Target, an acyl carrier protein from Actinomycetes: MQDFTLDDLRRVMRASVGVDDSVDLESDIAGTEFTDLGYDSLALLEIVAKIDKEYGTAIPEDAVQDLTTPGKLAEYVRGRLPGAVAS

Starting minibinder, 63 residues: MSEDERLRRGILRFYERYGGRIPSDFLSIVEEIRRDPSPEALARLRSLASPPSLRRILALAEQ

Structure prediction before any mutation:
Amino acid sequence: MQDFTLDDLRRVMRASVGVDDSVDLESDIAGTEFTDLGYDSLALLEIVAKIDKEYGTAIPEDAVQDLTTPGKLAEYVRGRLPGAVAS
Amino acid sequence: MSEDERLRRGILRFYERYGGRIPSDFLSIVEEIRRDPSPEALARLRSLASPPSLRRILALAEQ
């Protein structure tokens, strides 16, 4: 069963755009806005693009503007996973 | 190579990779740089983009 957790998102964020020294991705980031973590809409595009590539999702760029926290993004991705719908 | 030249190359590659997926708040400046990468346009991008975005754009210039 495929899942998408906050830890999966942390991994993707490191692999796509990297992590600034000032950011502690291991803390409870689910409710912290991406902009407060230092990520703008271009950085989010890279993160989303990496997710789409790895997980086979197709997250619309319009939806990304509403996914302002890691928790929201992870929840959105989980609902869009091809395998998460049990085929 | 200057940072401006690197930034220009990275933006062109970013546009090639993402095209119409580029967020609306960046689309105008990215398209402007693609057509006419003036120093003024590059400076505006530098002030708009967060450090992770700039790092990624510059990294694309190296590919």

The site centred on a target helix carrying hydrophobic L42 and L45, with acidic D40, E46 and D52 around them and a patch formed by V17, G38 and Y39 alongside. All structures and binding effects here came from computation, not experiment. Each variant was built on the best design so far, called the template.

## Variant 1

F14I+A49Y changed a helix 1 phenylalanine resting on target L42, L45 and E46, and an alanine grazing target D40. This sequence was predicted to bind much more loosely. No reliable complex emerged, perhaps because isoleucine could not cover the same surface or tyrosine was too bulky.

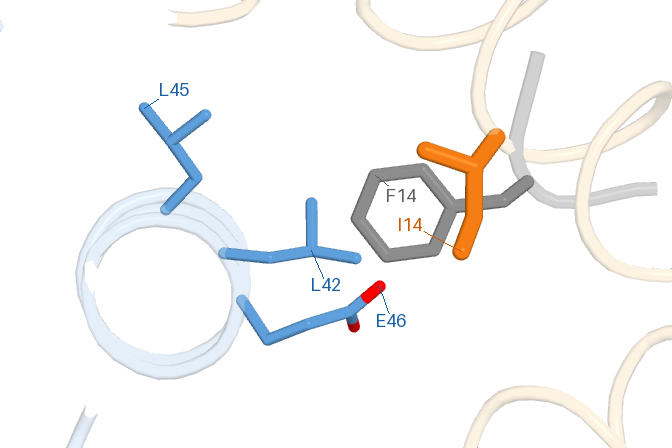
F14I beside target L42, L45 and E46, with the old side chain gray, the new one orange and target residues blue. The close-ups each come from a single predicted structure, whose polar contacts are dashed; the text counts only contacts that most of the models share.

## Variant 2

F26N+S50F replaced a ring lying against target D40, S41 and L42, and a loop serine hydrogen-bonded to target G38 and D40. On this prediction, the pair made binding far weaker. The binder's placement became uncertain. Phenylalanine lacks serine's hydroxyl, which may have contributed.

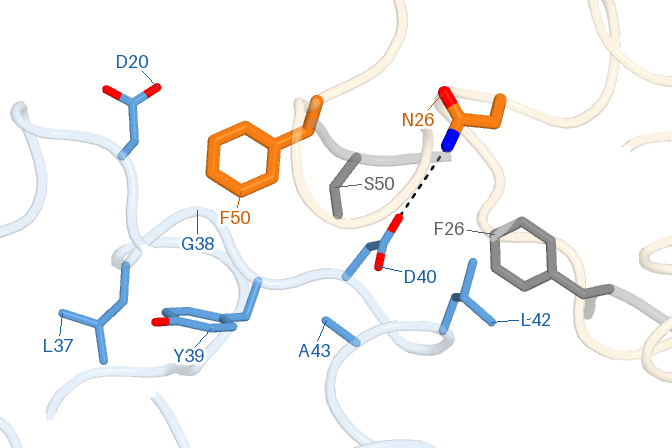
S50F and F26N near target G38, D40 and L42.

## Variant 3

R21A+R55H replaced arginines salt-bridged to target D52 and D20, respectively. The mutations yielded a binder computed to be about equivalent to the template, which was kept. Both new residues made only glancing contacts, suggesting that these bridges added little in the starting design.

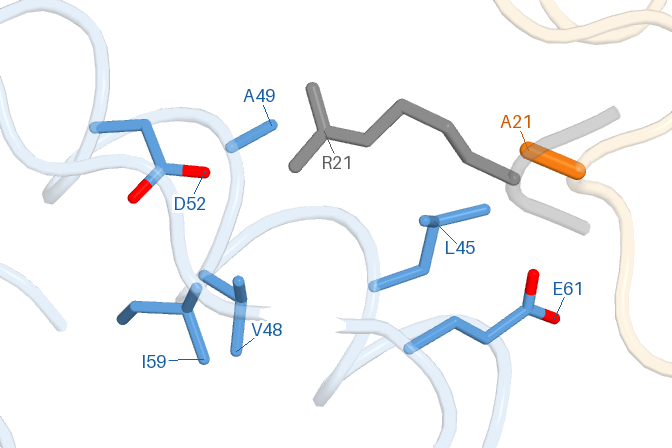
R21A near target L45, D52 and E61.

## Variant 4

F26V+L60S altered the ring over target D40, S41 and L42, and a helix 4 leucine just reaching target E46. Predicted recognition was much poorer than the template's. No dependable pose was found; shrinking these hydrophobic side chains may have undermined the interface or the binder's own packing.

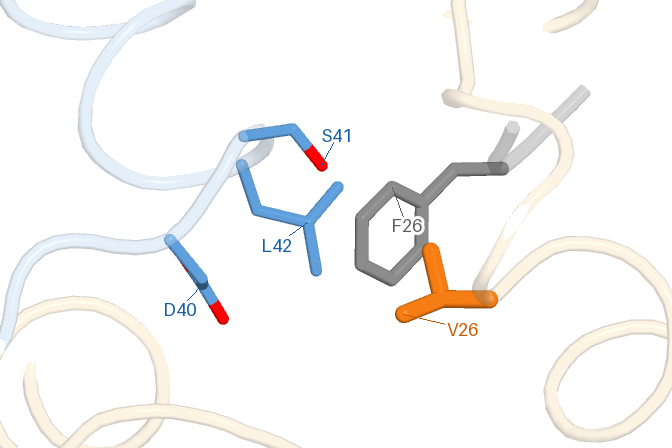
F26V beside target D40, S41 and L42.

## Variant 5

F26K+P52I changed that same ring and a helix 4 proline sitting on target V17, G38 and Y39. So edited, the binder was expected to bind far more strongly, and it became the template.

K26 formed a salt bridge with target D40 and a hydrogen bond to S41 while still lying against L42. I52 extended the proline's footprint to target V19 and D20. Charge pairing and broader packing probably outweighed the loss of P23's contact with target L42 and R55's bridge to target D20, though neither mutation was tested alone.

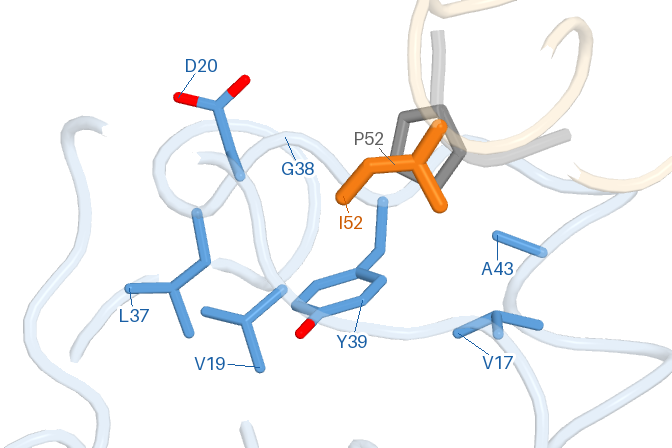
P52I among target V17, V19, D20, G38 and Y39.

## Variant 6

P23Q+R55W replaced a loop proline against target S41 and L45, and an arginine now only skimming target V17 to V19. The sequence bound more loosely in the prediction. Q23 retained only target S41, W55 added little, and binder Y18 and K26 lost hydrogen bonds. Proline may have been keeping the loop in shape.

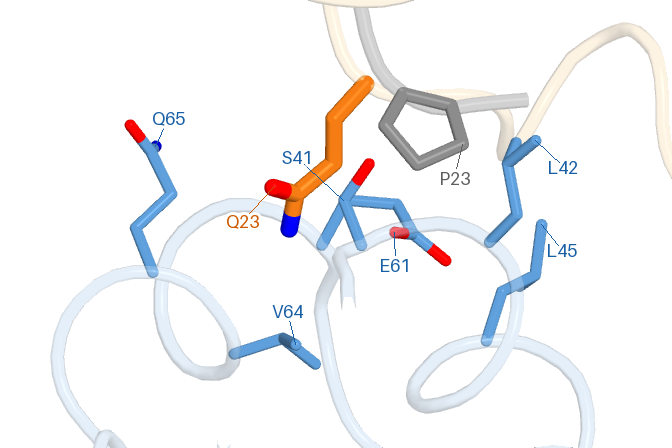
P23Q near target S41 and L45.

## Variant 7

Y18E+I52H changed a helix 1 tyrosine that lay on target L45 and A49 and hydrogen-bonded to E46, plus the isoleucine on the target's V17 patch. By computation, this made binding much weaker. No convincing pose remained, plausibly in part because E18 would face the like-charged target E46.

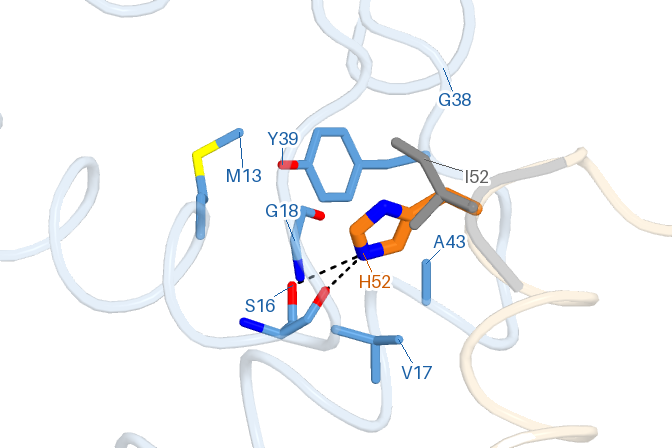
I52H near target V17, G38 and Y39.

## Variant 8

Y18E+D25E paired the same tyrosine mutation with lengthening a loop aspartate hydrogen-bonded to target S41. The result was a far looser predicted binder, again without a trustworthy pose. That cast more suspicion on Y18E, although it did not isolate it.

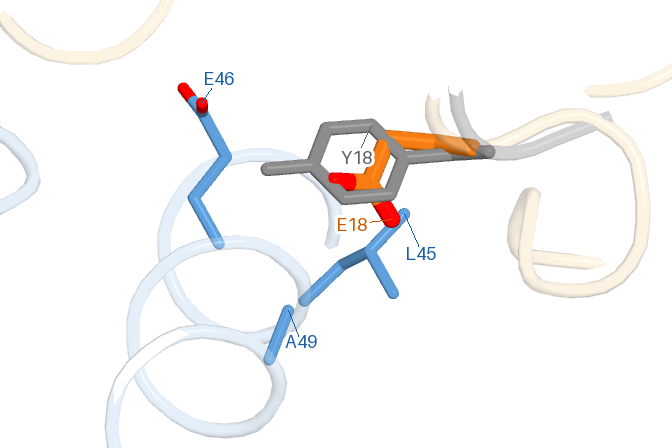
Y18E laid onto the template's pose, beside target L45, E46 and A49.

## Variant 9

R21L+R55L replaced R21, which in this template bridged to target D52 and E61, and the lightly engaged R55. Modelled recognition was much poorer. L21 hardly reached the target, L55 settled on target G18, and I52 lost its packing against target V17 and D20. R21 may have mattered more than in variant 3 now that it also engaged target E61.

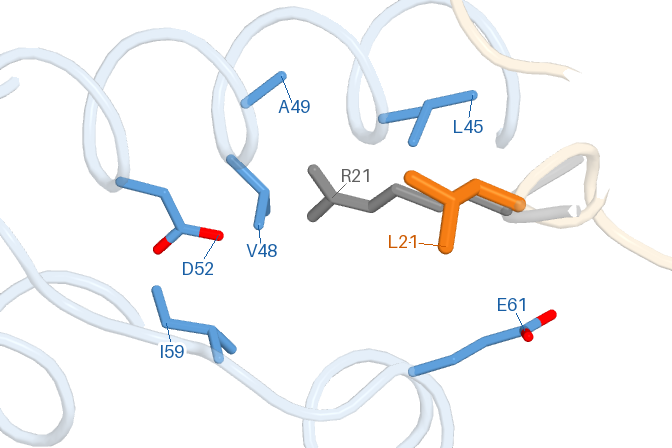
R21L near target L45, D52 and E61.

## Variant 10

A49I+I52V enlarged an alanine brushing target D40 and L42, and shortened the isoleucine on the target's V17 patch. The edited binder was expected to bind much less strongly. I49 gained nothing, V52 no longer covered target V19 or G38, and K26 lost its bridge to target D40. Reduced reach or a crowded loop could explain this.

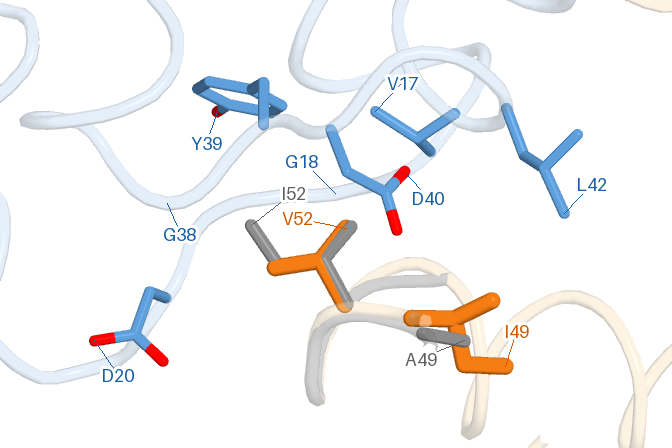
I52V and A49I near target V17, G38, D40 and L42.

## Variant 11

R8A+I52R changed a helix 1 arginine with no lasting target contact, and the isoleucine spanning target V17 and Y39. This sequence was predicted to bind far more loosely. R52 and R55 both paired with target D20, but K26 lost its bridge to target D40. New salt bridges apparently could not make up for disturbing the existing fit.

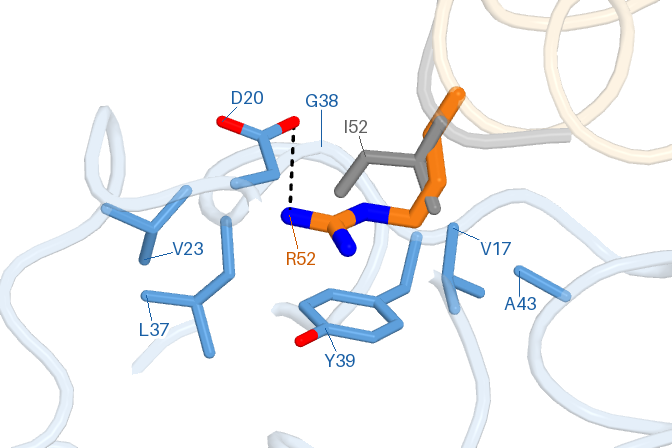
I52R near target V17, D20 and Y39.

## Variant 12

D25V+R56D replaced the aspartate bonded to target S41 and a helix 4 arginine salt-bridged to target E46. On this prediction, binding became much weaker. The complex could not be placed reliably, and repulsion between D56 and target E46 was a likely contributor.

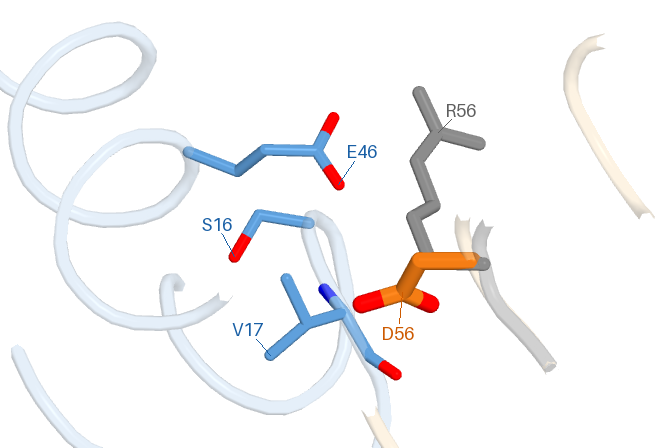
R56D laid onto the template's pose, beside target S16, V17 and E46.

## Variant 13

M1P+L60I altered the binder's first residue and a helix 4 leucine, neither in steady contact with the target. The pair yielded a tighter predicted binder and was carried forward in the template. P1 made no lasting contact and I60 only grazed target E46, so their contacts did not explain the gain.

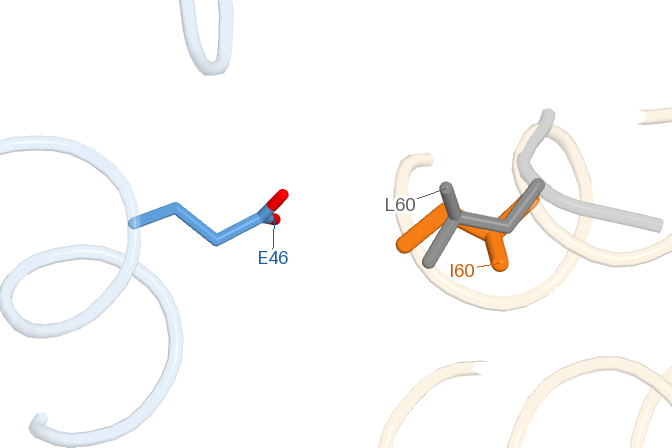
L60I near target E46.

## Variant 14

R56V+I57W changed the arginine engaging target S16, V17 and E46, and its neighbour, which lightly touched target L42. Computed recognition was far poorer than the template's. No clear pose emerged, possibly because the salt bridge was gone or tryptophan crowded helix 4.

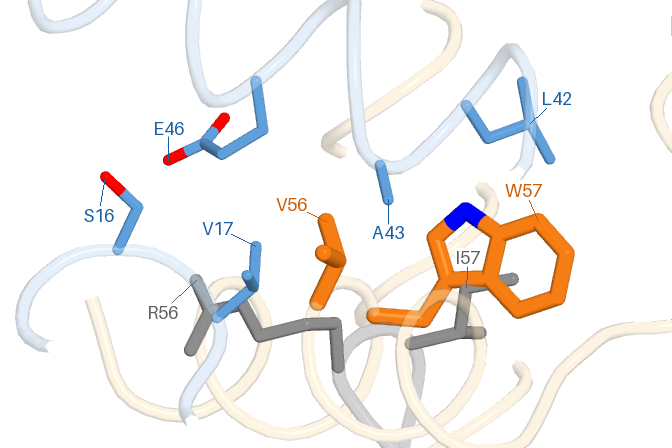
R56V and I57W near target V17, L42 and E46.

## Variant 15

R21F+D25Y put aromatic rings in place of loop residues bonded to target D52, E61 and S41. With these mutations, the binder was expected to hold much less strongly. Both rings lay on target L45, and Y25 reached target V64, but P23's packing and K26's salt bridge disappeared. Extra hydrophobic contact seemed a poor trade for polar bonds here.

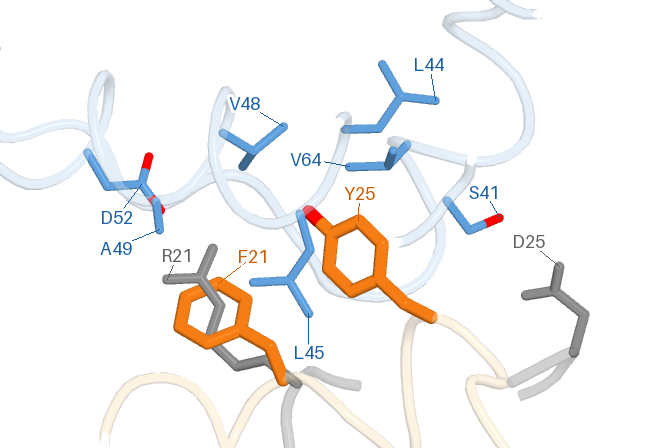
R21F and D25Y near target S41, L45, D52 and V64.

## Variant 16

R21V+P23L replaced the arginine bridging to target D52 and E61, and the proline on target S41 and L45. The sequence bound far more loosely in the model. Its pose was unresolved, perhaps reflecting lost charge pairing and a more flexible loop.

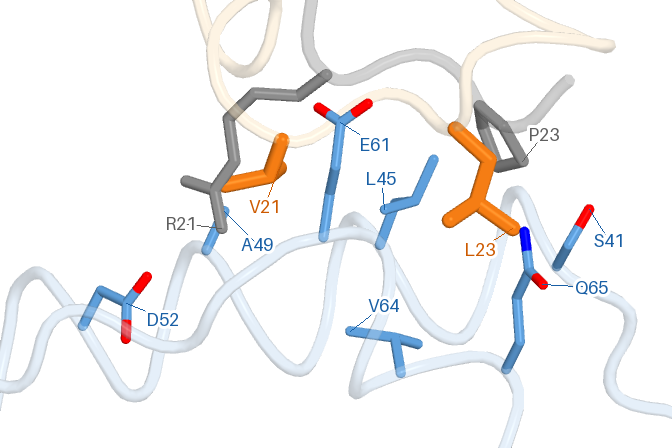
R21V and P23L near target S41, L45, D52 and E61.

## Variant 17

R21G+R55E removed the side chain paired with target D52 and E61, and reversed a charge near target V17. The prediction was weaker binding. G21 hydrogen-bonded to target E61 through its backbone, perhaps partly offsetting the missing bridges, while E55 made no stable contact.

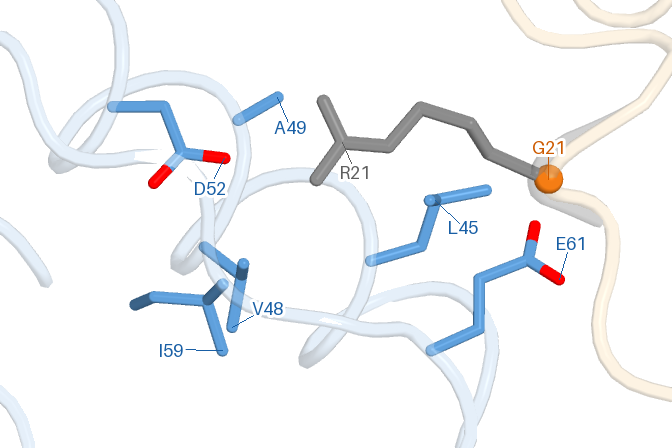
R21G near target L45, D52 and E61.

## Variant 18

L48H+R56V changed a helix 3 leucine skimming target D40, and the arginine on target S16, V17 and E46. This gave a much looser modelled binder. H48 stayed peripheral. V56 still rested on target V17 and E46 but made neither the salt bridge nor the hydrogen bond to target S16, suggesting that packing alone was insufficient.

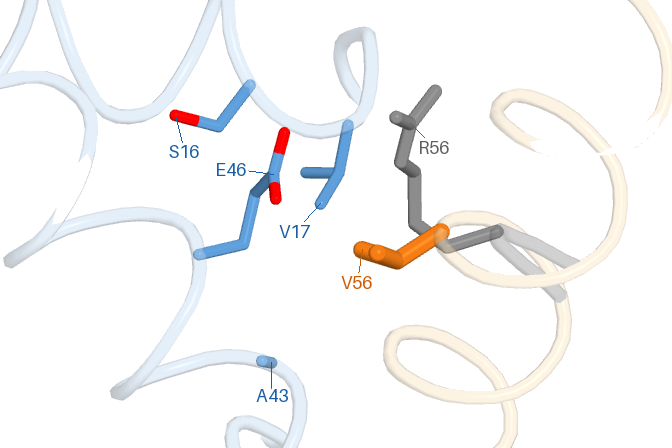
R56V beside target S16, V17 and E46.

## Variant 19

R21G+R55I again removed the arginine paired with target D52 and E61, this time placing isoleucine near target V17. Predicted recognition was far poorer than the template's. G21 only brushed target L45, I55 made no steady contact, and binder Y18 and S50 lost hydrogen bonds. Only position 55 differed from variant 17, so it probably influenced the fit indirectly.

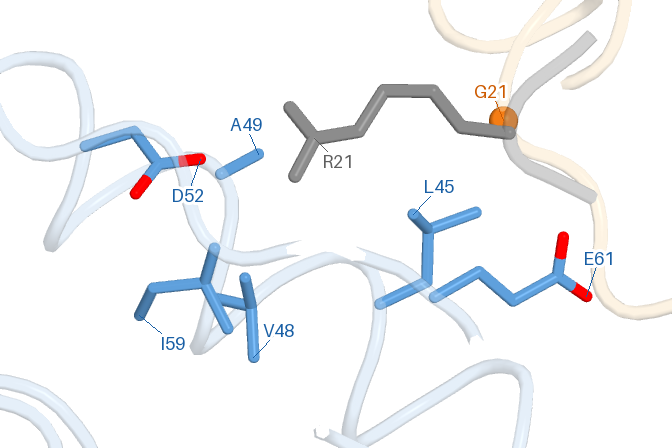
R21G near target L45, A49, D52 and E61.

## What the predictions favored

The best design was variant 13, carrying M1P+F26K+P52I+L60I. It had a confidently modelled interface and was predicted to bind far better than the start.

Final sequence: PSEDERLRRGILRFYERYGGRIPSDKLSIVEEIRRDPSPEALARLRSLASPISLRRILAIAEQ

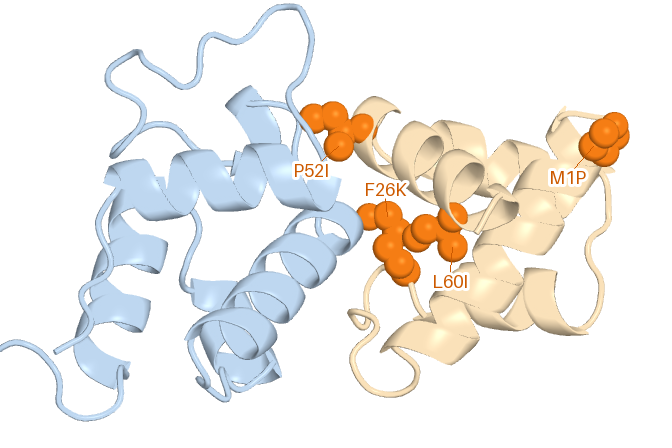
The final complex, with the target pale blue, the binder pale orange and side chains that differ from the start as orange spheres.

The predictions favored hydrophobic packing bordered by long, positive side chains. Aromatic F14 and Y18 covered the target helix around L45, and isoleucine at binder position 52 fitted the target's V17 and Y39 patch. Around them, K26 paired with target D40, R56 with target E46, and R21 with target D52 and E61. Small polar residues completed the interface, S50 and S53 bonding to target D40 and D25 to target S41, with rigid P23 nearby.

The disfavored variants put acids opposite target E46, swapped polar loop contacts for hydrophobic ones, or replaced I52 with something smaller or more polar. Because every mutation came with a partner, these patterns were better supported than the effect of any single substitution.